Researcher: The target is a DUF1353 domain-containing protein from Thiothrix, possibly just one domain of it. What is the site like?

Modeller: It is a largely hydrophobic helical surface, bordered by strands and loops, with a few polar side chains.

Researcher: The target sequence is: MAKRRGVWKYRLDRIFTHQMAVAFVAPPPADGLTLMDGEFVCGHLSPDGVLTINAGYAWDGCSPKWRIGDVLIGTPDAAPDEDTGLSKTYYASLVHDILCQFEAVLTPHLPRYHIDTEFYYRLITDKFGQAKLYYGAVRVFAWARVLYPVLIGWWKRRG

The starting design, a three-helix minibinder of 77 residues, is: DDEEVIEAFKNFVKDFIRLLFEFDRARRRGRRALRRVRRKILRLYRKYISYFKKVFSDEDVELIEKFFKELYEILFA

In silico complex, binder last:
């Protein structure tokens, strides 16, 4: 069975679909964008904003961690929801992780700000009480990625 | 000198993350607690922007200022 390789906190047993709330800043191709990790087709993003995530995709939950020197920054998963048994951050983190994994491919149509805003909207949809805090945290991560290479010699590591 | 700038940036990030968690707790305590956290965030901004203006280009400082503005608006707008 095709799957994302490695050890992950969660793995999808079946296909999952998500309707994007944010708009594209530029239209994607008519056939959409296929999100490939090696030979594994992780998912697809249609021009209508339907994100499909295939069975076998895996992720670490809300802990998209960035190491800035010796500083580790992350957001913990929420407690399980009484109705589903899944954390209220489960689906938001799934959507955010795949979009972040393919940020380079997505950026012309769906830049990082829009990816992080979709995370926020999903947290609101799933009634997560700390949505603003978690949105703030992922925006800090996004800015850390921009600021760290500029300030500490990111360009030196590229050259 | 590069180590001093790196340490200042690390401390800036650490302090801001700490204040995000203080914000979350303050939301539950009420408006007086939120006002106190707002003042702490503004003091953090003034402390670090003054230093960064001395060590970074105007373009880099503009990026840092956009970071503060965005996060302040997320929390308090």
């Amino acid at each position: 069975m095709a799957k994302r390789r490695g050890v992950w906190k969660y793995r999808l047993d079946r296909i999952f679909t998500h309707q994007m709330a944010v708009a594209f800043v530029a239209p994607p191709p008519a056939d959409g964008l296929t999100l490939m990790d090696g030979e594994f087709v992780c998912g697809h993003l249609s021009p209508d904003g339907v994100l499909t995530i295939n069975a076998g995709y895996a992720w670490d939950g809300c802990s998209p961690k960035w190491r800035i020197g010796d500083v580790l920054i992350g957001t913990p998963d929420a407690a399980p929801d009484e109705d589903t048994g899944l954390s209220k951050t489960y689906y938001a983190s799934l959507v955010h992780d795949i979009l972040c994994q393919f940020e380079a491919v997505l950026t012309p149509h769906l830049p990082r700000y829009h990816i992080d805003t979709e995370f926020y909207y999903r947290l609101i949809t799933d009634k997560f009480g700390q949505a603003k805090l978690y949105y703030g945290a992922v925006r800090v991560f996004a800015w850390a990625r921009v600021l760290y290479p500029v300030l500490i010699g990111w360009w030196k590591r590229r050259g | 000198d590069d180590e001093e700038v790196i340490e200042a940036f690390k401390n800036f990030v650490k302090d801001f993350i700490r204040l995000l968690f203080e914000f979350d707790r303050a939301r539950r305590r009420g408006r007086r607690a939120l006002r106190r956290v707002r003042r702490k965030i503004l003091r953090l901004y003034r402390k670090y922007i003054s230093y960064f203006k001395k060590v970074f280009s105007d373009e880099d400082v503009e990026l840092i200022e956009k970071f503060f503005k965005e996060l302040y608006e997320i929390l308090f707008a």

Modeller: All structures and changes in binding here come from computation, not measurement. Each mutant is compared with the baseline, the best design so far.

Researcher: What does p.Asp60His/p.Phe67Ile/p.Leu75Met do in the binder's third helix?

Modeller: It is predicted to bind about as well, so the baseline stays. His60 reaches target Leu147 and Val150, where aspartate only grazed Val150. The smaller Ile67 keeps target Trp143 but loses Val140, and position 75 still just brushes target Lys132. Gains and losses may cancel.

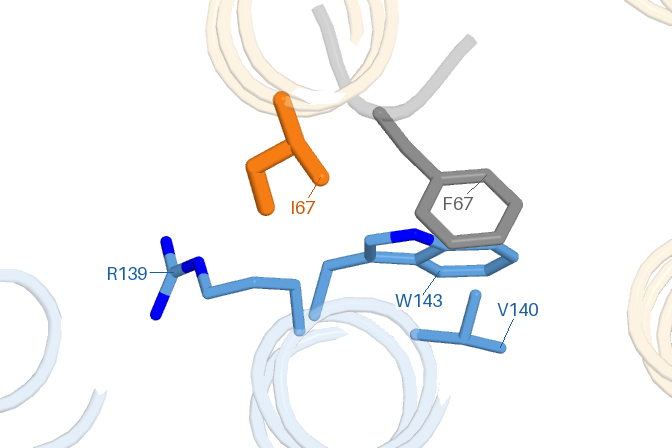
The change p.Phe67Ile near target Arg139, Val140 and Trp143, with the old side chain gray, the new one orange and target residues blue. These views use one predicted model apiece and draw its polar contacts as dashes; the text follows the consensus of the predictions, so the two can differ.

Researcher: And p.Ile6Leu/p.Phe9Ile/p.Lys14Leu, in the first helix?

Modeller: That mutant is less likely to bind, by the model, and has no reliable placement. In the baseline, Ile6 meets target Ile152, Lys14 meets Val71, and Phe9 lies against Ile68, Leu147, Tyr148 and Leu151. The replacements may fit these hydrophobic partners poorly, but none can be singled out.

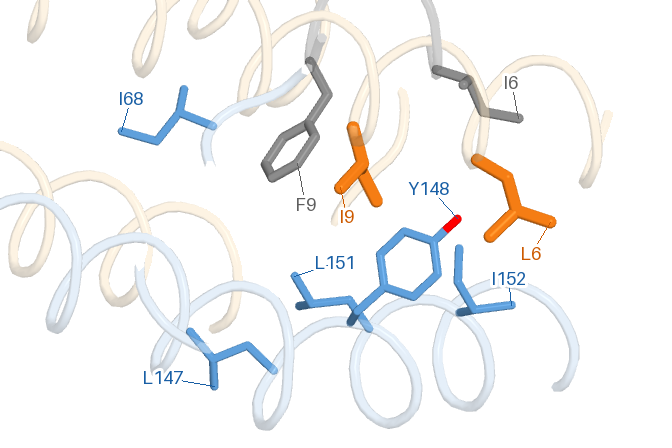
The changes p.Phe9Ile and p.Ile6Leu, with target Ile68, Leu147, Tyr148, Leu151 and Ile152.

Researcher: How does p.Leu20Ala/p.Arg27Ile/p.Ile64Leu fare?

Modeller: It is predicted to bind worse, with an uncertain position. Leu20 covered target Gly136, Arg27 hydrogen-bonded to the backbone of target Gly129, and Ile64 touched target Leu147. Alanine could leave a gap over the glycine, and isoleucine's side chain cannot hydrogen-bond.

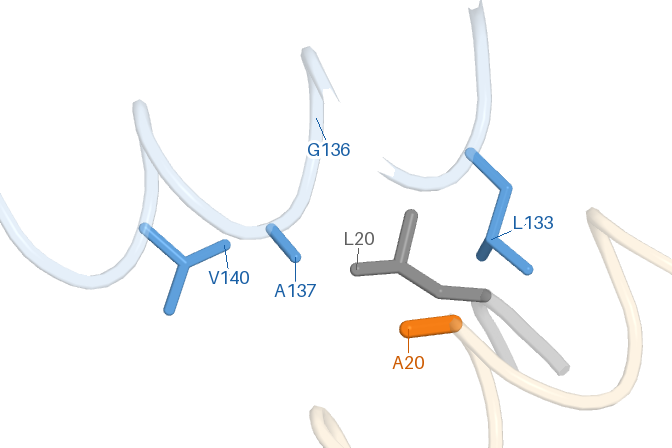
The change p.Leu20Ala, laid onto the baseline pose, with target Leu133, Gly136, Ala137 and Val140.

Researcher: What about p.Arg31Pro/p.Asp60Ala, in the second and third helices?

Modeller: This one is predicted to bind far better and becomes the baseline. Position 31 makes no lasting target contact either way. Ala60 skims target Leu147 and Leu151, and binder Leu63 and Phe67 now reach Leu147, although binder Lys10 loses its salt bridge to target Asp70. Removing a charge beside hydrophobic residues may help, as may proline stiffening the start of a helix; their effects cannot be separated.

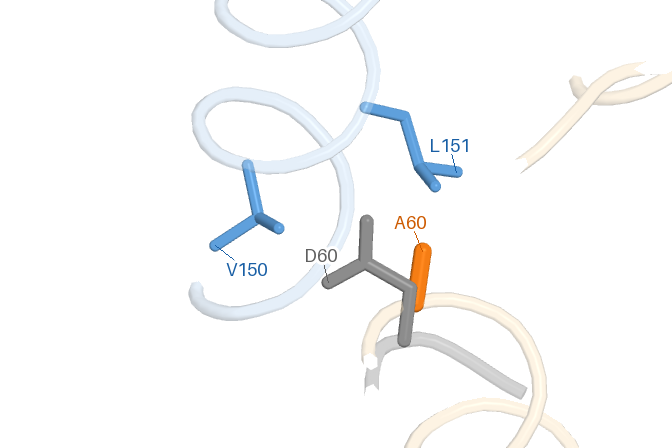
The change p.Asp60Ala, with target Val150 and Leu151.

Researcher: What happens with p.Asp24Val alone, in the first helix?

Modeller: It is far less likely to bind, by the model, which finds no dependable pose. Asp24 hydrogen-bonded to target Gln130 and rested against Leu133. Valine cannot make that bond and suits helices poorly, so a polar anchor is probably lost.

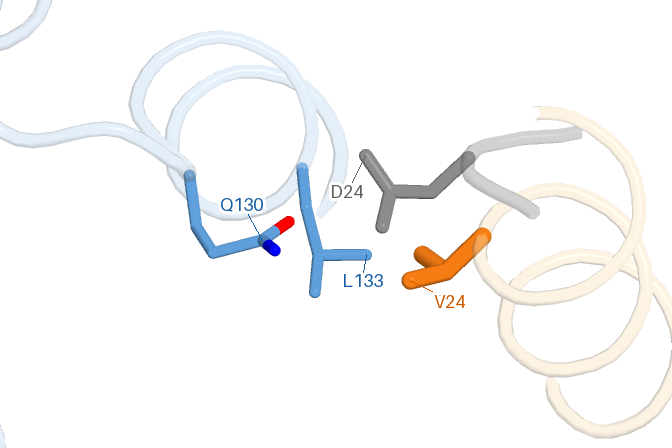
The change p.Asp24Val, with target Gln130 and Leu133.

Researcher: And p.Arg27Ser/p.Ala60Glu/p.Leu75Arg?

Modeller: The mutant is predicted to bind much worse and cannot be placed reliably. Serine is probably too short for Arg27's bond to target Gly129. Glu60 returns a charge beside target Leu147 and Leu151, while Arg75 puts a positive charge near target Lys132. Any of these could contribute.

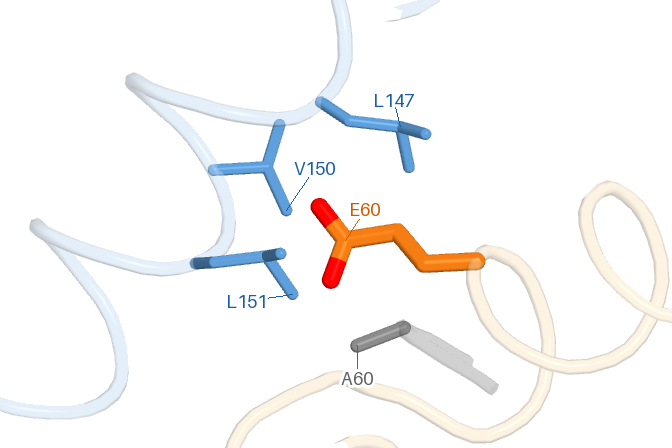
The change p.Ala60Glu, laid onto the baseline pose, with target Leu147, Val150 and Leu151.

Researcher: What does p.Ile41Leu do in the second helix?

Modeller: It is predicted to bind better and is carried forward. Neither side chain holds a contact with the target. Elsewhere, binder Phe9 gains target Ile68 and Ala144, while binder Leu71 loses target Gly136 and Arg139. The contacts offer no clear explanation; leucine may subtly adjust how the binder's helices sit together.

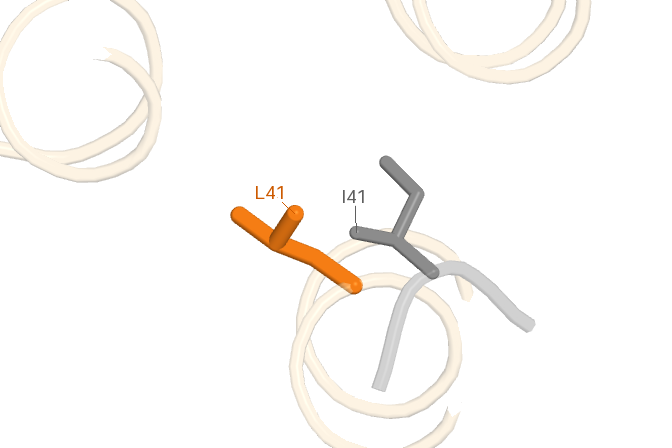
The change p.Ile41Leu, with no target residue close enough to be drawn.

Researcher: How about p.Phe52Ala/p.Leu63Asn/p.Leu75Met?

Modeller: By the model, it is much less likely to bind. Ala52 loses the ring's contact with target Leu151. Leu63 spanned target Trp143, Val146, Leu147 and Val150, whereas asparagine keeps only Trp143, adding a hydrogen bond involving the backbone. Met75 drifts from target Lys132. Lost hydrophobic coverage is the likely cost.

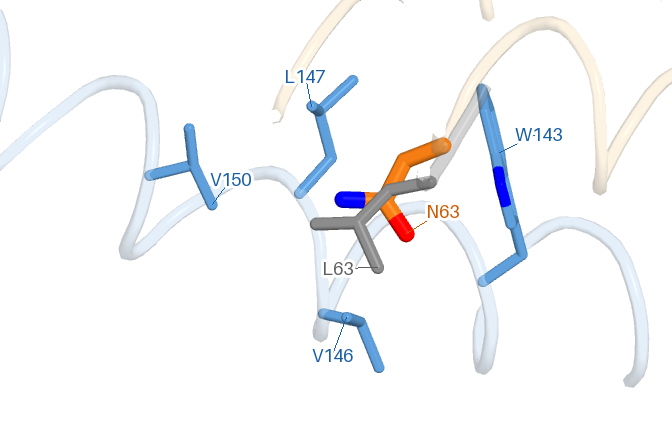
The change p.Leu63Asn, with target Trp143, Val146, Leu147 and Val150.

Researcher: And p.Leu20Tyr by itself?

Modeller: It is predicted to bind far worse. Leucine sat over target Gly136 and Ala137. Tyrosine retains both and hydrogen-bonds to the backbone of target Leu133 and Ala137, but the binder shifts, and its Phe9 loses target Ile68, Ala144 and Tyr148. The ring seems too bulky here, despite the new bonds.

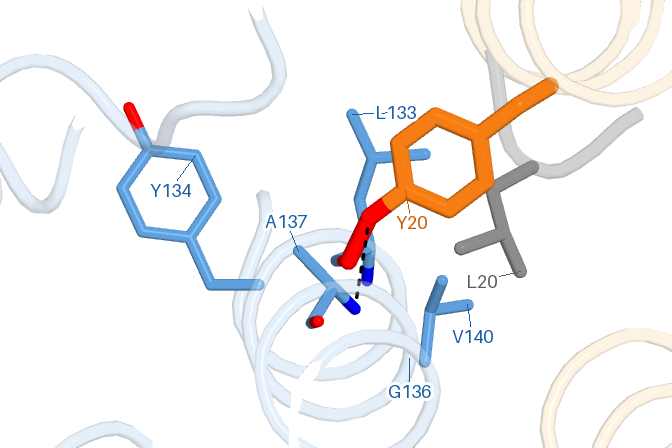
The change p.Leu20Tyr, with target Leu133, Tyr134, Gly136, Ala137 and Val140.

Researcher: What comes of p.Val55Met, at the end of the second helix?

Modeller: It is about equally likely to bind, by the model, and is not kept. Methionine stays against target Trp155 and adds a hydrogen bond with target Arg158 involving the backbone, while binder Asp2 loses its bond to Trp155. That looks like an even trade.

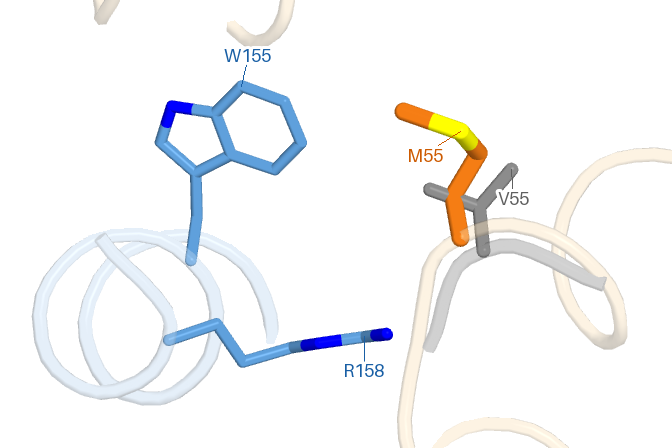
The change p.Val55Met, with target Trp155 and Arg158.

Researcher: What about p.Arg27His/p.Ala60Leu/p.Glu70Gln?

Modeller: This combination is predicted to bind much worse. His27 loses the bond to target Gly129, and Leu60 settles against target Val150. Glu70 had a salt bridge to target Arg139 and a hydrogen bond to Trp143; neutral glutamine keeps only a contact with target Tyr113. The missing polar links are plausible causes.

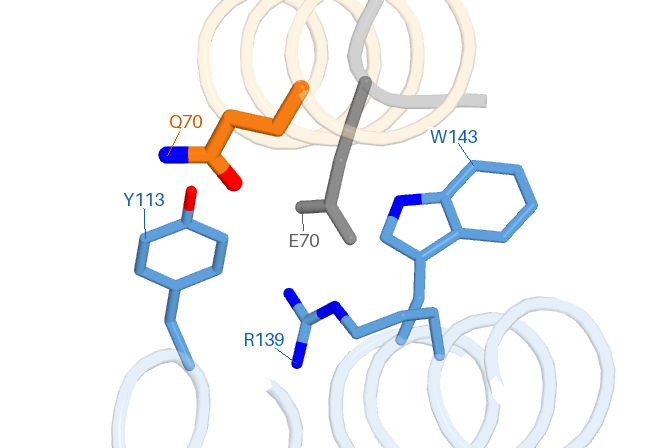
The change p.Glu70Gln, with target Tyr113, Arg139 and Trp143.

Researcher: And p.Phe9Leu/p.Phe23Asp/p.Phe52Tyr, across the first two helices?

Modeller: It is more likely to bind, by the model, and becomes the baseline. Leu9 keeps target Leu147, Tyr148 and Leu151 but gives up Ile68 and Ala144. Asp23 only skims target Lys132, which phenylalanine leaned on, though their charges are complementary. Tyr52 retains target Leu151. Binder Asp2, Glu4 and Val5 gain packing against target Ile152, Trp155 and Tyr148 respectively, while binder Arg27 loses its bond to target Gly129. The smaller leucine may let the helix tip settle closer, but no change is isolated.

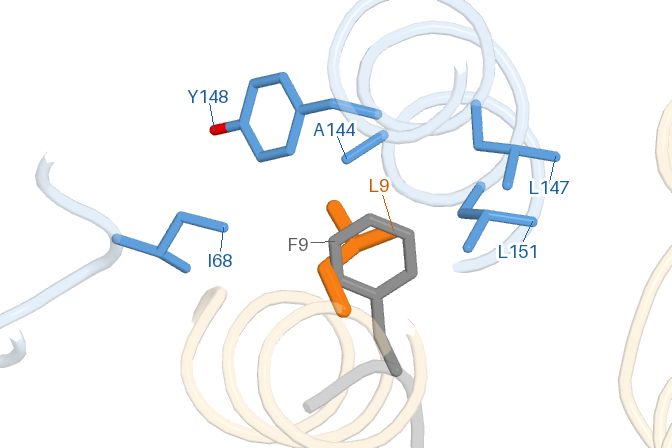
The change p.Phe9Leu, with target Ile68, Ala144, Leu147, Tyr148 and Leu151.

Researcher: How does p.Lys10Gly/p.Phe16Leu/p.Phe56Pro compare?

Modeller: It is predicted to bind far worse. Lys10 lay along target Ile68 and Val71 and again had a salt bridge to Asp70; glycine merely grazes Ile68 and may loosen the helix. Leu16 still meets target Val140. In the loop, Phe56 touched target Leu151, Trp154 and Trp155, but proline holds only Trp154, with an added backbone hydrogen bond. The losses at 10 and 56 probably outweigh that bond.

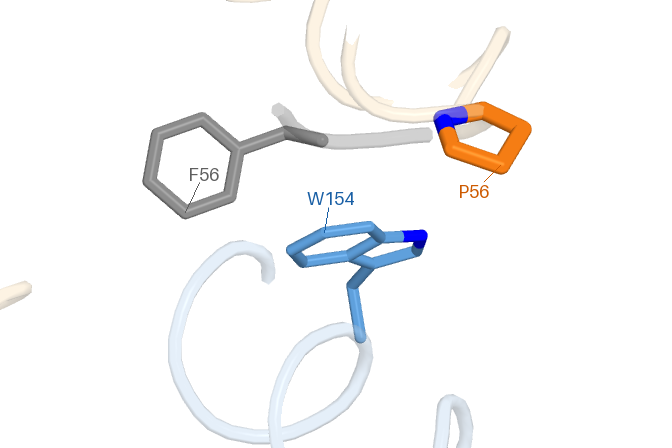
The change p.Phe56Pro by target Trp154, with the baseline binder laid onto the new pose.

Researcher: And p.Phe56Trp?

Modeller: That is predicted to bind much the same, leaving the baseline in place. Tryptophan meets the same target residues, Leu151, Trp154 and Trp155, while binder Tyr52 loses Leu151. Either aromatic ring seems to suit this patch.

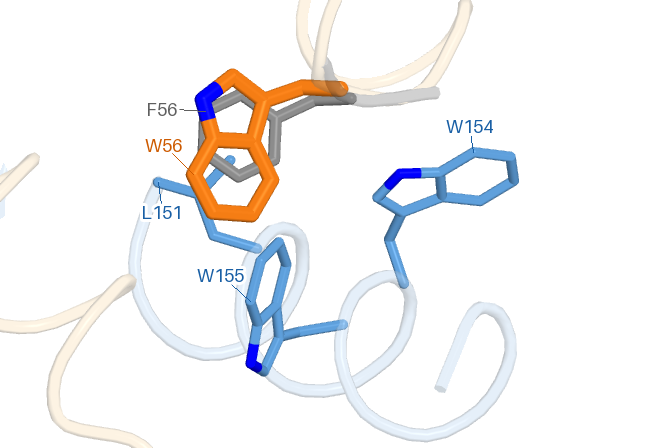
The change p.Phe56Trp, with target Leu151, Trp154 and Trp155.

Researcher: What does p.Glu4Ile/p.Phe56Leu/p.Glu70Asp do?

Modeller: The mutant is far less likely to bind, by the model, and its pose is unreliable. It replaces Glu4, which rested on target Trp155, and removes the ring at 56. Asp70 in the binder keeps the charge but may be too short to reach target Arg139 and Trp143. Which change matters most is unresolved.

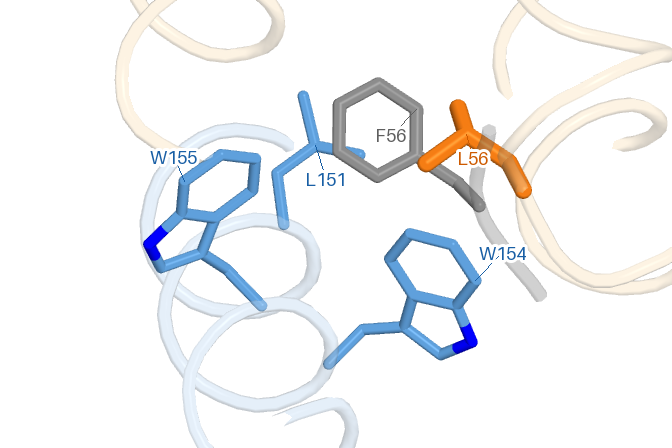
The change p.Phe56Leu, with target Leu151, Trp154 and Trp155.

Researcher: And p.Glu70Met alone?

Modeller: It is predicted to bind much worse, again without a trustworthy pose. Methionine is similarly long but cannot replace the salt bridge to target Arg139 or the hydrogen bond to Trp143. With the glutamine and aspartate mutants, this suggests that both charge and reach matter.

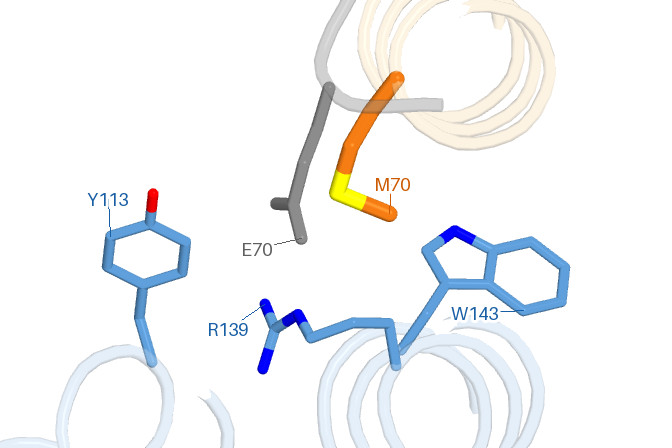
The change p.Glu70Met, with target Tyr113, Arg139 and Trp143.

Researcher: What about p.Leu9Phe/p.Ile17Leu/p.Asp24Asn, in the first helix?

Modeller: By the model, it is far less likely to bind. Phe9 regains target Ala144, but binder Asp2, Glu4 and Val5 lose their recent packing, consistent with a larger ring holding the tip away. Leu17 keeps target Val140 and trades Ala137 and Phe141 for Ile73. Asn24 still hydrogen-bonds to target Gln130, without the charge. The cost may be shared.

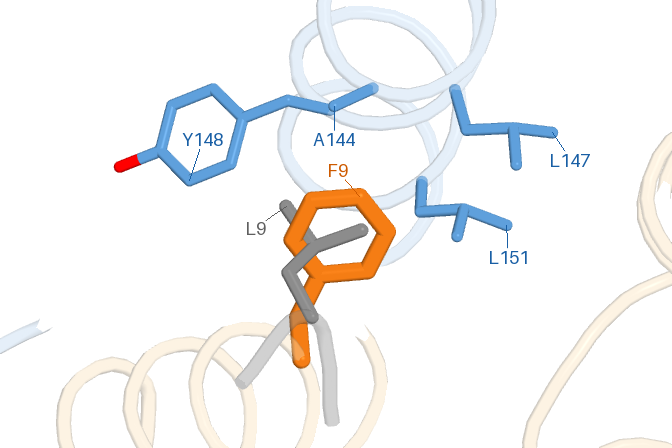
The change p.Leu9Phe, with target Ala144, Leu147, Tyr148 and Leu151.

Researcher: Which design is best overall?

Modeller: The one carrying p.Phe9Leu/p.Phe23Asp/p.Arg31Pro/p.Ile41Leu/p.Phe52Tyr/p.Asp60Ala. It is predicted to bind far better than the start, with a confidently modelled interface.

Its sequence is: DDEEVIEALKNFVKDFIRLLFEDDRARRRGPRALRRVRRKLLRLYRKYISYYKKVFSDEAVELIEKFFKELYEILFA

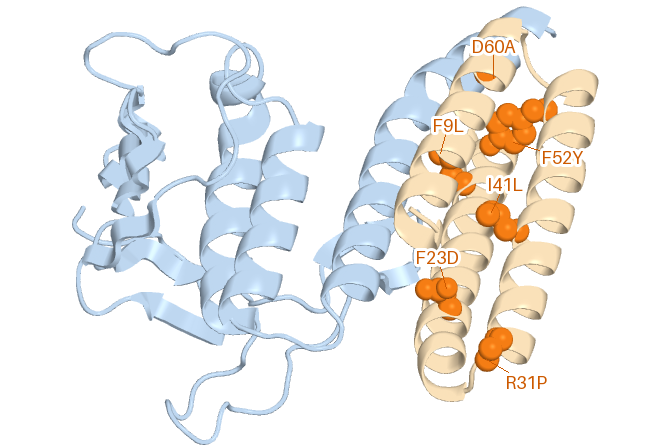
The final complex, with the target pale blue, the binder pale orange and side chains that differ from the start as orange spheres.

Researcher: So what does this target want from a binder?

Modeller: The predictions favor broad hydrophobic coverage of the target's helical surface from Leu133 to Trp155. Binder Val5, Leu9, Phe12, Val13, Ile17, Leu63 and Phe67 supply much of it, with a leucine-sized residue at 20 over target Gly136 and Ala137, and an aromatic at 56 against target Trp154 and Trp155. They also favor polar anchors, especially binder Asp24 with target Gln130 and binder Glu70 with target Arg139 and Trp143. With less certainty, because these changes come in groups, they favor Lys10 and a small, uncharged residue at 60. They argue against a bulky ring at 20, hydrophobic replacements for the acidic anchors, and giving up hydrophobic coverage for an extra hydrogen bond.